# Mutating a minibinder against an ArsR family regulator

The target is an ArsR family transcriptional regulator from Methylobacteriaceae.

Target sequence: MNDDAALSMLVALAQETRLAVLLTLLRHLPDGVSAGRLAEAVGCAPSTLSFHVQHLAGAGLVRSHRQAQSVVYFAVPDTVGGLTTFLTRECCQGRPESCGLPPVGRMTQGQGCS

Starting binder sequence: LEEFLKKLFGSKDFKEAFKNMKKAVKVATNIIKNAKKSGKKLSKKSKTIIIHAFKVVLDFFYFMEKILKKLQ

Predicted starting complex, target first:
């Protein structure tokens, strides 16, 4: 993941409605959520949802699937994991204390800074 | 409106953490956009600011993970 992709994802998540959409979709995995039900779930108008979902999709956080006569949206869970890994690598340089994170017990703890 | 969203977005701790996350994203985005426009490399000072901003975002993600586990 490069800097531009990571920033695009962060900008997409830095808004109340878009964060609510992503969290709702994550909770429904492995299933998707139809556009109508998603708008109801997050409490916004369908046109507002479409605008925000397009932003999330452009950042790679959400994908769509046409199922008969409706559109169903899915979170892309690997994207969140990839973003966390990128931020840990860029922020900590292997030193969690320089990031203000708690010390990691093992250097092999995945995304954590050692 | 889903019940877990009401609980999450109504929390004082979430509101503060999300406010801080939004500020951090704006700071990092502005620095990187300005560097791209000027064609200049990021200074050591600018890199330090971006690192702190990314730390705030990581803290927000860890906070979110903890809350989502409780809201199951």
């Amino acid at each position: 993941m490069n800097d531009d992709a990571a920033l695009s994802m962060l900008v997409a998540l830095a808004q109340e409605t878009r964060l609510a959409v992503l969290l709702t979709l994550l909770r429904h995995l492995p299933d998707g959520v139809s556009a109508g039900r998603l708008a109801e779930a997050v409490g916004c108008a369908p046109s507002t949802l479409s605008f925000h979902v397009q932003h999330l999709a452009g950042a790679g956080l959400v994908r769509s699937h046409r199922q008969a006569q409706s559109v169903v949206y899915f979170a892309v869970p690997d994207t969140v994991g990839g973003l966390t890994t990128f931020l840990t690598r860029e922020c900590c340089q292997g030193r969690p204390e320089s990031c203000g994170l708690p010390p990691v017990g093992r250097m092999t703890q995945g995304q954590g800074c050692s | 409106l889903e019940e877990f969203l009401k609980k999450l977005f109504g929390s004082k701790d979430f509101k503060e953490a999300f406010k801080n996350m939004k500020k951090a994203v704006k700071v990092a985005t502005n620095i990187i956009k300005n560097a791209k426009k000027s064609g200049k490399k990021l200074s050591k000072k600018s890199k330090t600011i971006i690192i702190h901003a990314f730390k705030v975002v990581l803290d927000f993600f860890y906070f979110m993970e903890k809350i989502l586990k409780k809201l199951q």

Every structure here, and every gain, loss or lack of change, is estimated by computation rather than measured.

## E2I, F60L and Y62Q

The variant combining E2I, F60L and Y62Q ranks far worse than the starting design. Originally, binder E2 in helix 1 touches target A41 and shares a backbone hydrogen bond with it. In helix 3, F60 rests against target L19, while Y62 has no consistent partner. The variant cannot be placed reliably on the target, so the damaging mutation is unknown.

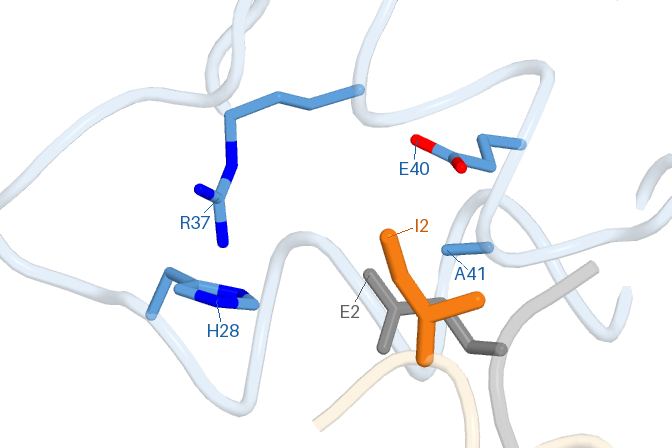
E2I near target H28, R37, E40 and A41, with the old side chain gray, the new one orange and target residues blue. The close-ups each come from a single predicted structure, whose polar contacts are dashed; the description keeps to bonds found in a majority of the models.

## K47R, F54Y and Q72N

Together, K47R, F54Y and Q72N are favored by the calculation, and this variant becomes the best design so far. Binder F54, in helix 3, lies among target L7, L10, F86, L87 and E90. Tyrosine keeps most of that packing and adds a hydrogen bond to target D3, plausibly suiting a greasy patch with an acidic rim. R47 and N72 gain only light contacts with target E90 and R27, respectively. Tyrosine is an attractive explanation, but its contribution is not isolated.

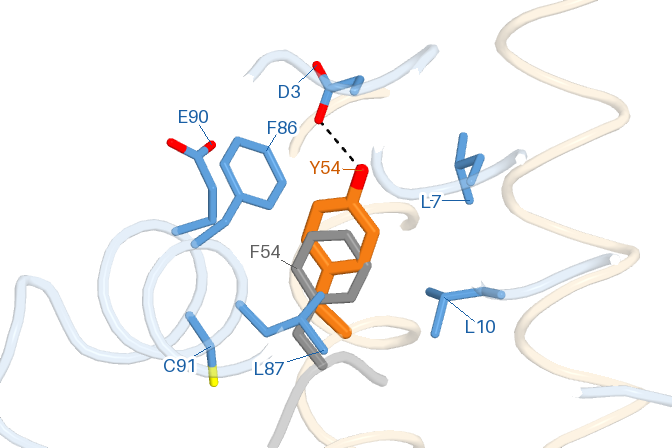
F54Y among target D3, L7, L10, F86, L87 and E90.

## F9A, K22T and F61Y

With F9A, K22T and F61Y, the binder scores far below the best design so far. F9 in helix 1 covers target E16, L19 and A20; K22 in helix 2 forms a salt bridge with target E16; and F61 in helix 3 meets target L83 and L87. No trustworthy complex emerges. Removing a ring, losing a charge pair or placing a hydroxyl among leucines could each contribute.

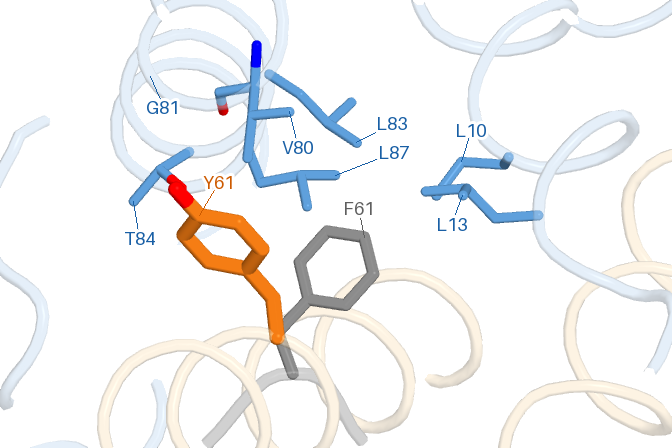
F61Y near target L10, L13, L83, T84 and L87.

## F14M and Y54K

The pair F14M and Y54K is strongly disfavored. Binder F14, in helix 2, normally touches target L19, and Y54 supplies both ring packing and the hydrogen bond to target D3. The new binding geometry is uncertain, though lysine is probably a poor substitute for a flat ring beside hydrophobic residues.

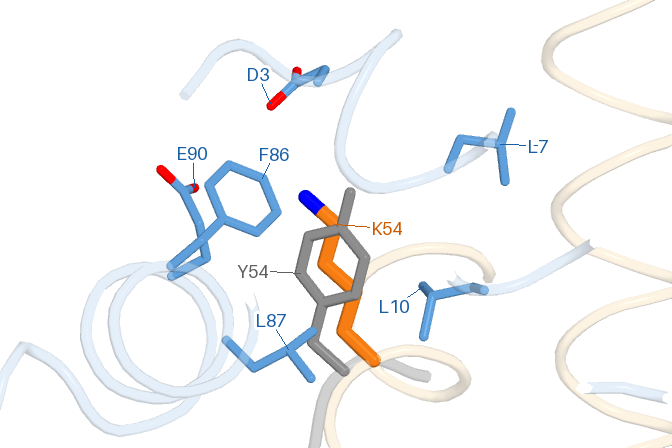
Y54K near target D3, L7, F86, L87 and E90.

## Y54E and F63W

Introducing Y54E and F63W is expected to hurt greatly. Glutamate still reaches target L87 and E90, but loses target L7, F86 and the hydrogen bond to D3. It also brings a negative charge close to that of E90. Binder position 63 has no lasting target contact with either side chain, so lost packing and repulsion at position 54 are the likelier causes.

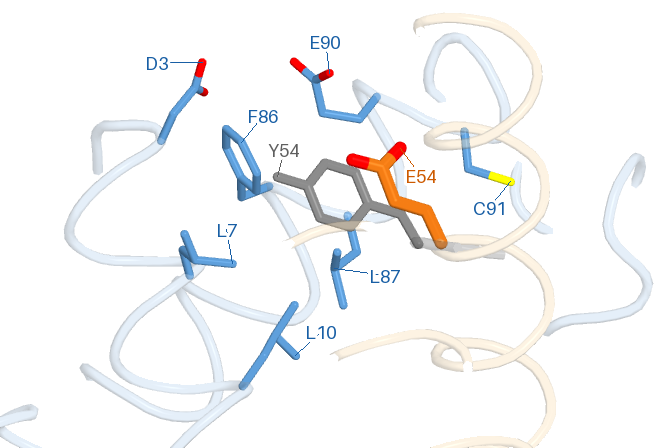
Y54E beside target D3, F86, L87 and E90.

## L5N, F14V and Y54K

A variant carrying L5N, F14V and Y54K ranks far worse. In helix 1, leucine's packing against target A20 and V42 gives way to glancing contacts from asparagine, and binder V14 no longer reaches target L19. K54 retains target F86 and L87, but loses the bond to D3 and approaches the positive target R89. Three sites deteriorate together, so the blame cannot be divided.

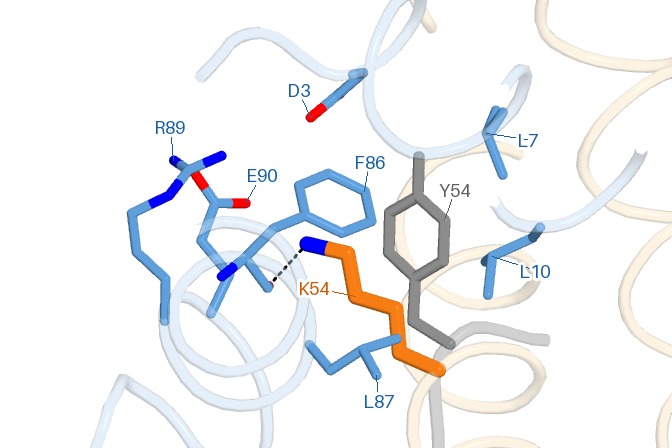
Y54K among target D3, F86, L87, R89 and E90.

## L1I, F18Y and Y62R

L1I, F18Y and Y62R leave the ranking about the same and are not kept. In helix 2, binder Y18 preserves most of phenylalanine's packing and hydrogen-bonds to the backbone of target L13, Q15 and E16. I1 trades target V42 for G43, while R62 leaves target M107 and grazes G100 and L101. Binder M21 and F60 also lose contacts, which may offset the new hydrogen bonds.

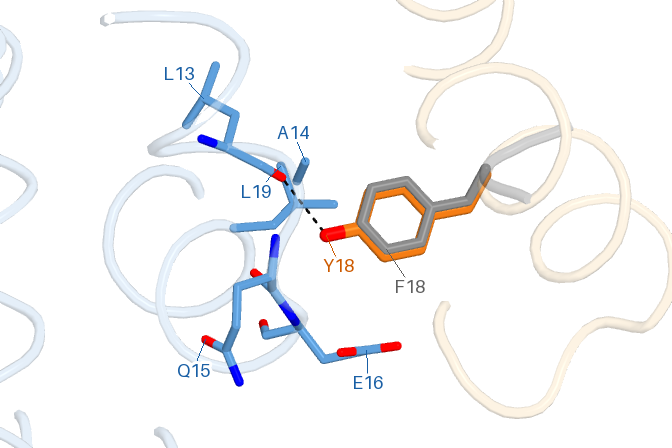
F18Y beside target L13, A14, Q15, E16 and L19.

## E2A, L5F and K40R

The calculation is essentially indifferent to E2A, L5F and K40R, which are set aside. Binder F5 keeps target A20 and V42 and extends to L23, but neighboring binder F4 loses L23, suggesting that packing is merely redistributed. A2 retains the backbone hydrogen bond to target A41, which needs no particular side chain. Binder loop position 40 remains without a partner.

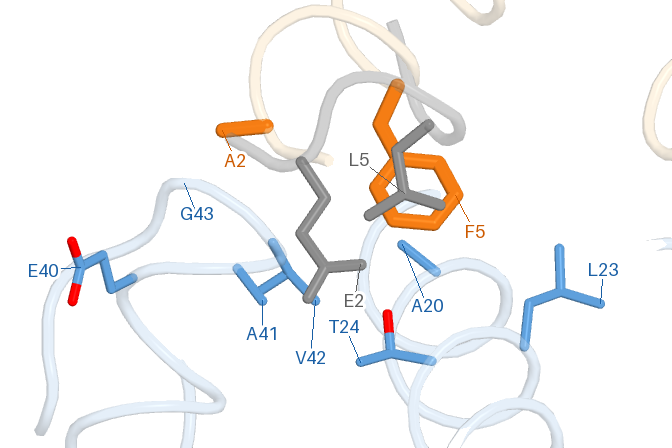
L5F and E2A near target A20, L23, A41 and V42.

## L1S and T29A

The variant with L1S and T29A scores above the best design so far and replaces it. At the binder's tip, leucine's contact with target V42 and backbone bond to target E40 are exchanged for serine's light contacts with target T24 and H28. In helix 2, A29 skims target L7 and V11 just as threonine does, and binder I32 gains target D4. Alanine generally favors helices, which might help, but the contacts do not clearly explain the gain.

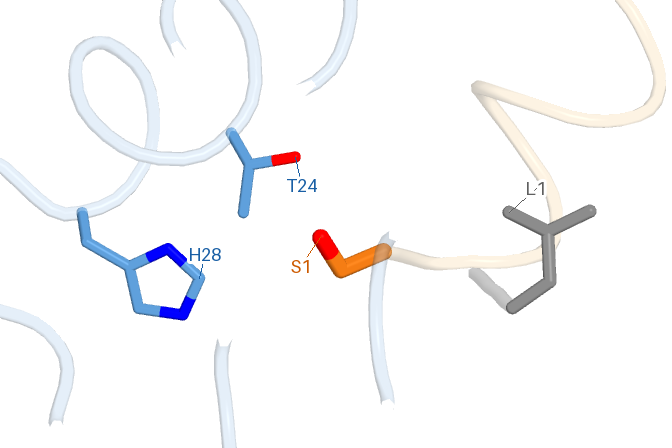
L1S near target T24 and H28, with the old binder laid onto the new pose.

## E2A, K55S and I67L

Combining E2A, K55S and I67L is expected neither to help nor to hurt, and the variant is dropped. Binder A2 touches target A41 as glutamate does. In helix 3, shortening K55 to serine reduces its contact with target C91, while position 67 stays out of contact. The long lysine side chain appears dispensable here.

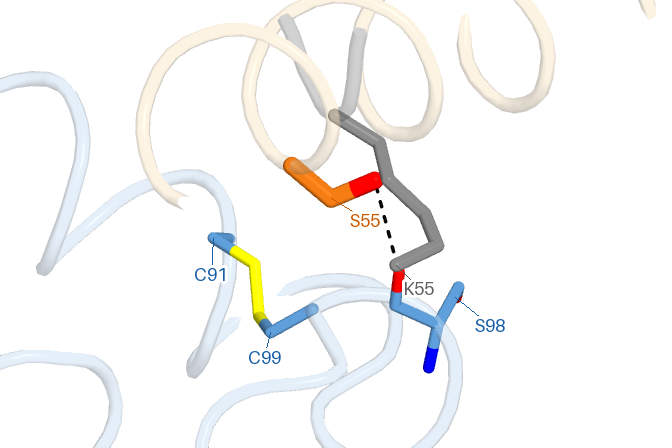
K55S near target C91, S98 and C99.

## K22Q and D59K

K22Q with D59K scores level with the best design so far, which stands. Glutamine gives up the salt bridge to target E16, but still touches target A14 and hydrogen-bonds to its backbone. Binder K59 in helix 3 gains a contact with target L101 that aspartate lacks. One polar interaction may be replacing another at position 22.

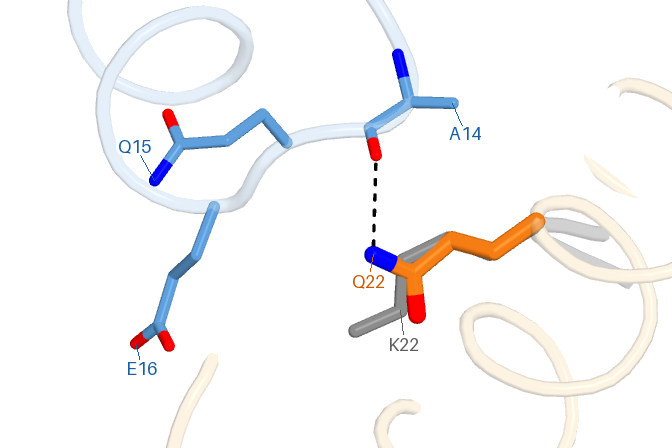
K22Q beside target A14, Q15 and E16.

## R47K, Y54R and E65V

The calculation heavily disfavors R47K, Y54R and E65V. Binder R54 forms salt bridges with target D3 and E90, yet loses tyrosine's packing with target L7, L10, F86 and L87. K47 loses arginine's faint contacts, position 65 remains unengaged, and binder A28 and I32 lose contacts too. The likely lesson is that matching the rim's charge cannot make up for uncovering the hydrophobic patch.

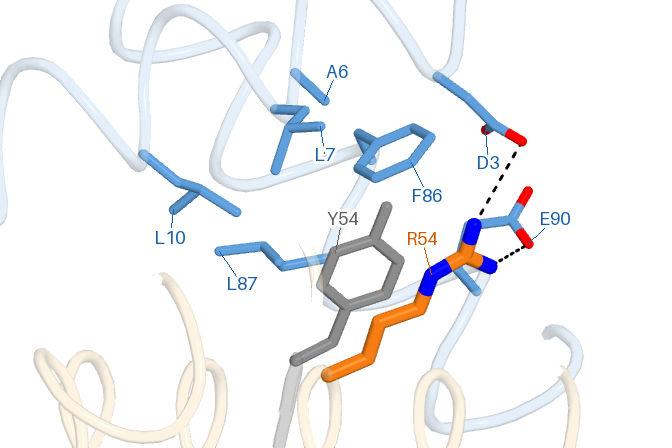
Y54R among target D3, L7, L10, F86, L87 and E90.

## E16R and I67L

The binder mutations E16R and I67L make no appreciable difference to the ranking and are not retained. Neither position, in helices 2 and 3 respectively, contacts the target consistently before or after. That probably explains why even a charge reversal is tolerated.

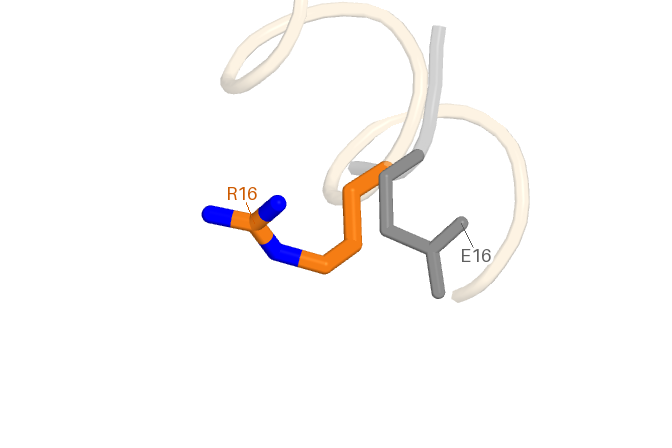
The binder's E16R, with no target residue close enough to be drawn.

## L5P and A29G

With L5P and A29G, the design ranks worse. Binder P5 keeps target A20 but loses V42, and G29 retains only a slight touch with target L7, no longer reaching V11. Both mutations fall within helices, where proline disrupts backbone hydrogen bonding and glycine adds flexibility. Less stable helices may therefore compound the reduced packing.

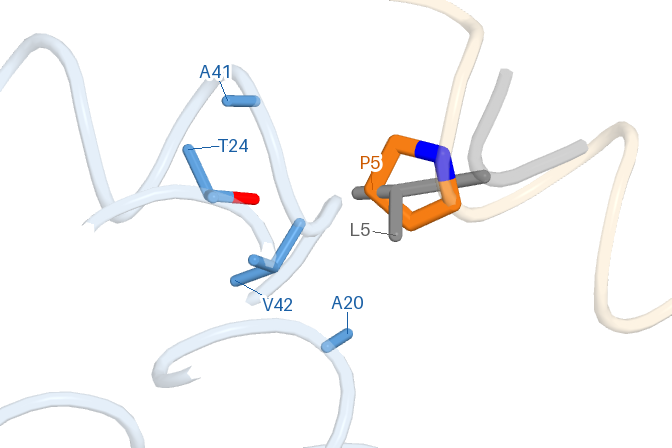
L5P near target A20, T24, A41 and V42.

## K33N, T48K and M64L

K33N, T48K and M64L together score about the same as the best design so far and are left behind. Binder positions 33 and 48 have no regular target partners in either form. In helix 3, methionine at 64 spans target L19 and L23, whereas leucine reaches only L23. The shorter side chain, still hydrophobic, seems adequate.

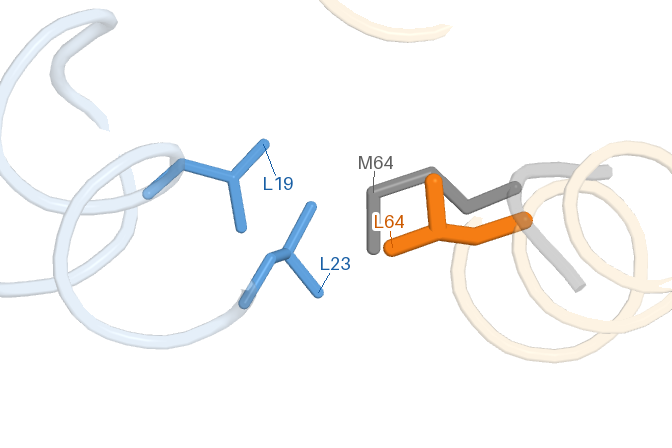
M64L beside target L19 and L23.

## L5F and K22Q

Pairing L5F with K22Q is neutral in the calculation, so neither is adopted. Binder F5 again adds target L23, while binder F4 loses target L23 and R27. Q22 again exchanges the salt bridge with target E16 for a bond to the backbone of target A14. Both look like even trades.

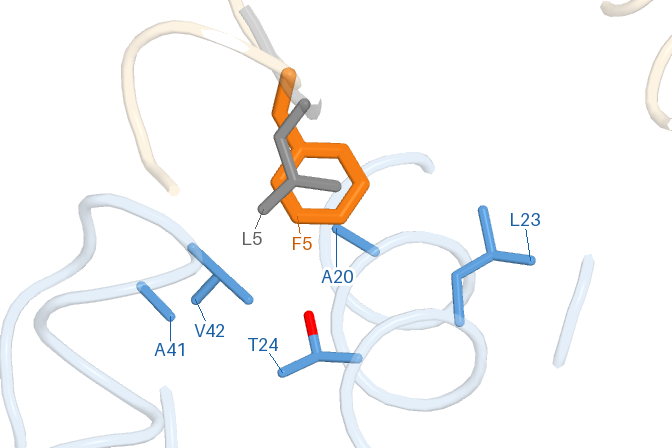
L5F among target A20, L23, T24 and V42.

## V25D, K55R and F61Y

The combination V25D, K55R and F61Y is expected to hurt severely. Beforehand, binder V25 in helix 2 nestles against target L10 and V11, K55 meets target C91, and F61 lightly touches a leucine-rich patch including target L83 and L87. The variant has no dependable placement. Burying aspartate's charge is a plausible cause, but F61Y is also suspect, since both variants containing it fare very poorly.

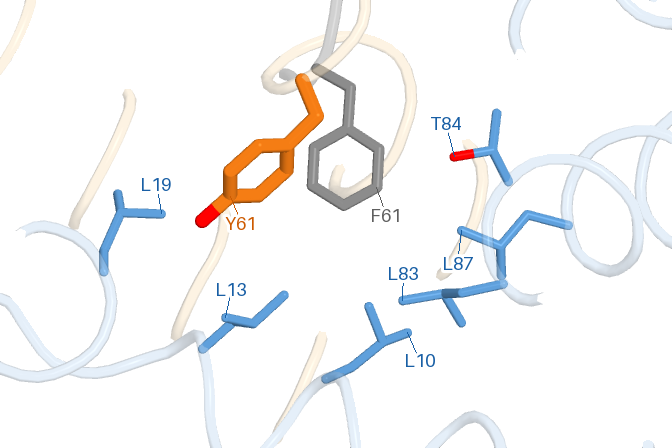
F61Y near target L10, L13, L83 and L87, with the variant laid onto the earlier design's pose.

## F4V, R47K and I51L

F4V, R47K and I51L rank alongside the best design so far without displacing it. Binder V4 loses target L23 and only brushes R27, while binder L5 shifts from target A20 and V42 toward L23, T24 and R27. In helix 3, K47 turns arginine's weak contacts into salt bridges with target D3 and E90, and L51 sits more firmly against E90. These gains may balance the missing ring.

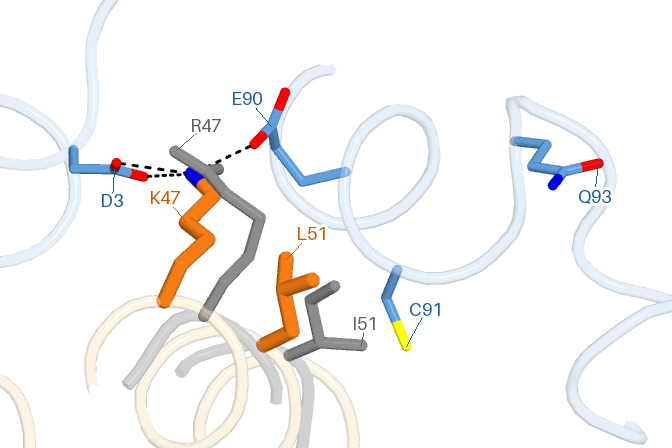
R47K and I51L near target D3, E90, C91 and Q93.

## L5S, F9G and L42F

A variant with L5S, F9G and L42F scores far below the best design so far. Binder S5 makes only marginal contact with target A20 and A41, and G9 abandons phenylalanine's contacts with target E16, L19 and A20. Loop position 42 of the binder grazes target D3 either way. Stripping two hydrophobic side chains from helix 1 probably accounts for the drop.

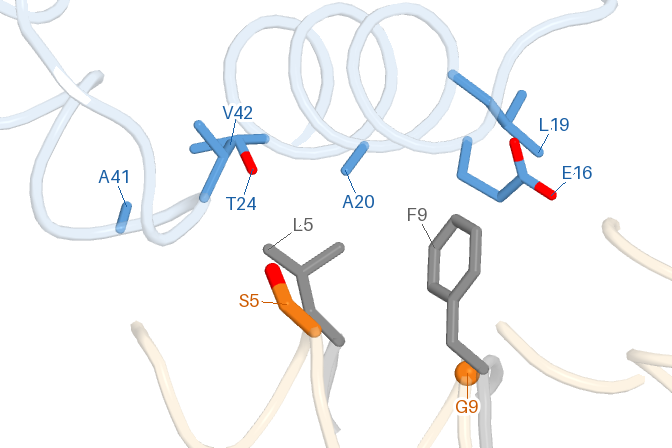
L5S and F9G near target E16, L19, A20 and V42.

## The final design

The best design overall carries L1S, T29A, K47R, F54Y and Q72N. It ranks better than the start, and its interface is predicted with confidence.

Final binder sequence: SEEFLKKLFGSKDFKEAFKNMKKAVKVAANIIKNAKKSGKKLSKKSRTIIIHAYKVVLDFFYFMEKILKKLN

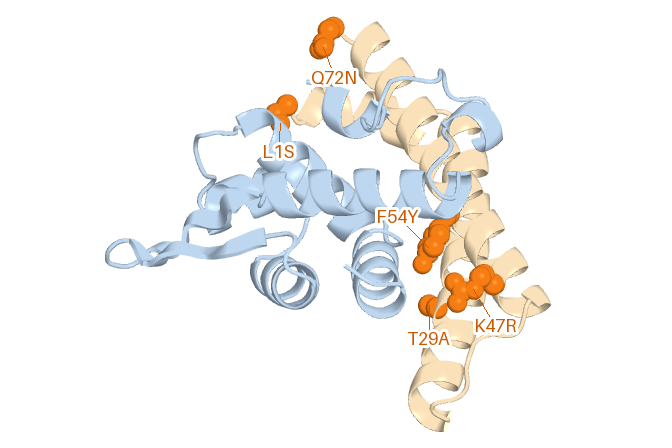
The final complex, with the target pale blue, the binder pale orange and side chains that differ from the start as orange spheres.

## What this target wants from a binder

The predictions favor broad hydrophobic coverage. At binder position 54, they favor an aromatic ring against target L7, L10, F86 and L87, with tyrosine also bonding to target D3. Position 5 suits leucine or phenylalanine near target A20 and V42. Around target L19, the modelled interface rests on binder F9, F14, F18, F60 and M64, with tyrosine tolerated at 18 and leucine at 64. Binder V25, I32, V57 and L58 extend the nonpolar surface across target L7, L10, V11 and L87.

Polar contacts at the edges appear more interchangeable: position 22 accepts lysine or glutamine, and position 47 arginine or lysine. Extra hydrogen bonds or salt bridges do not by themselves ensure a better ranking.

The predictions argue against charged residues at 54, small polar residues or proline at 5, and removal of the ring at 9. Aspartate at 25 and tyrosine at 61 also warrant caution. Because every mutation is assessed in combination, these preferences are inferences, firmest at positions 5 and 54, where several variants agree.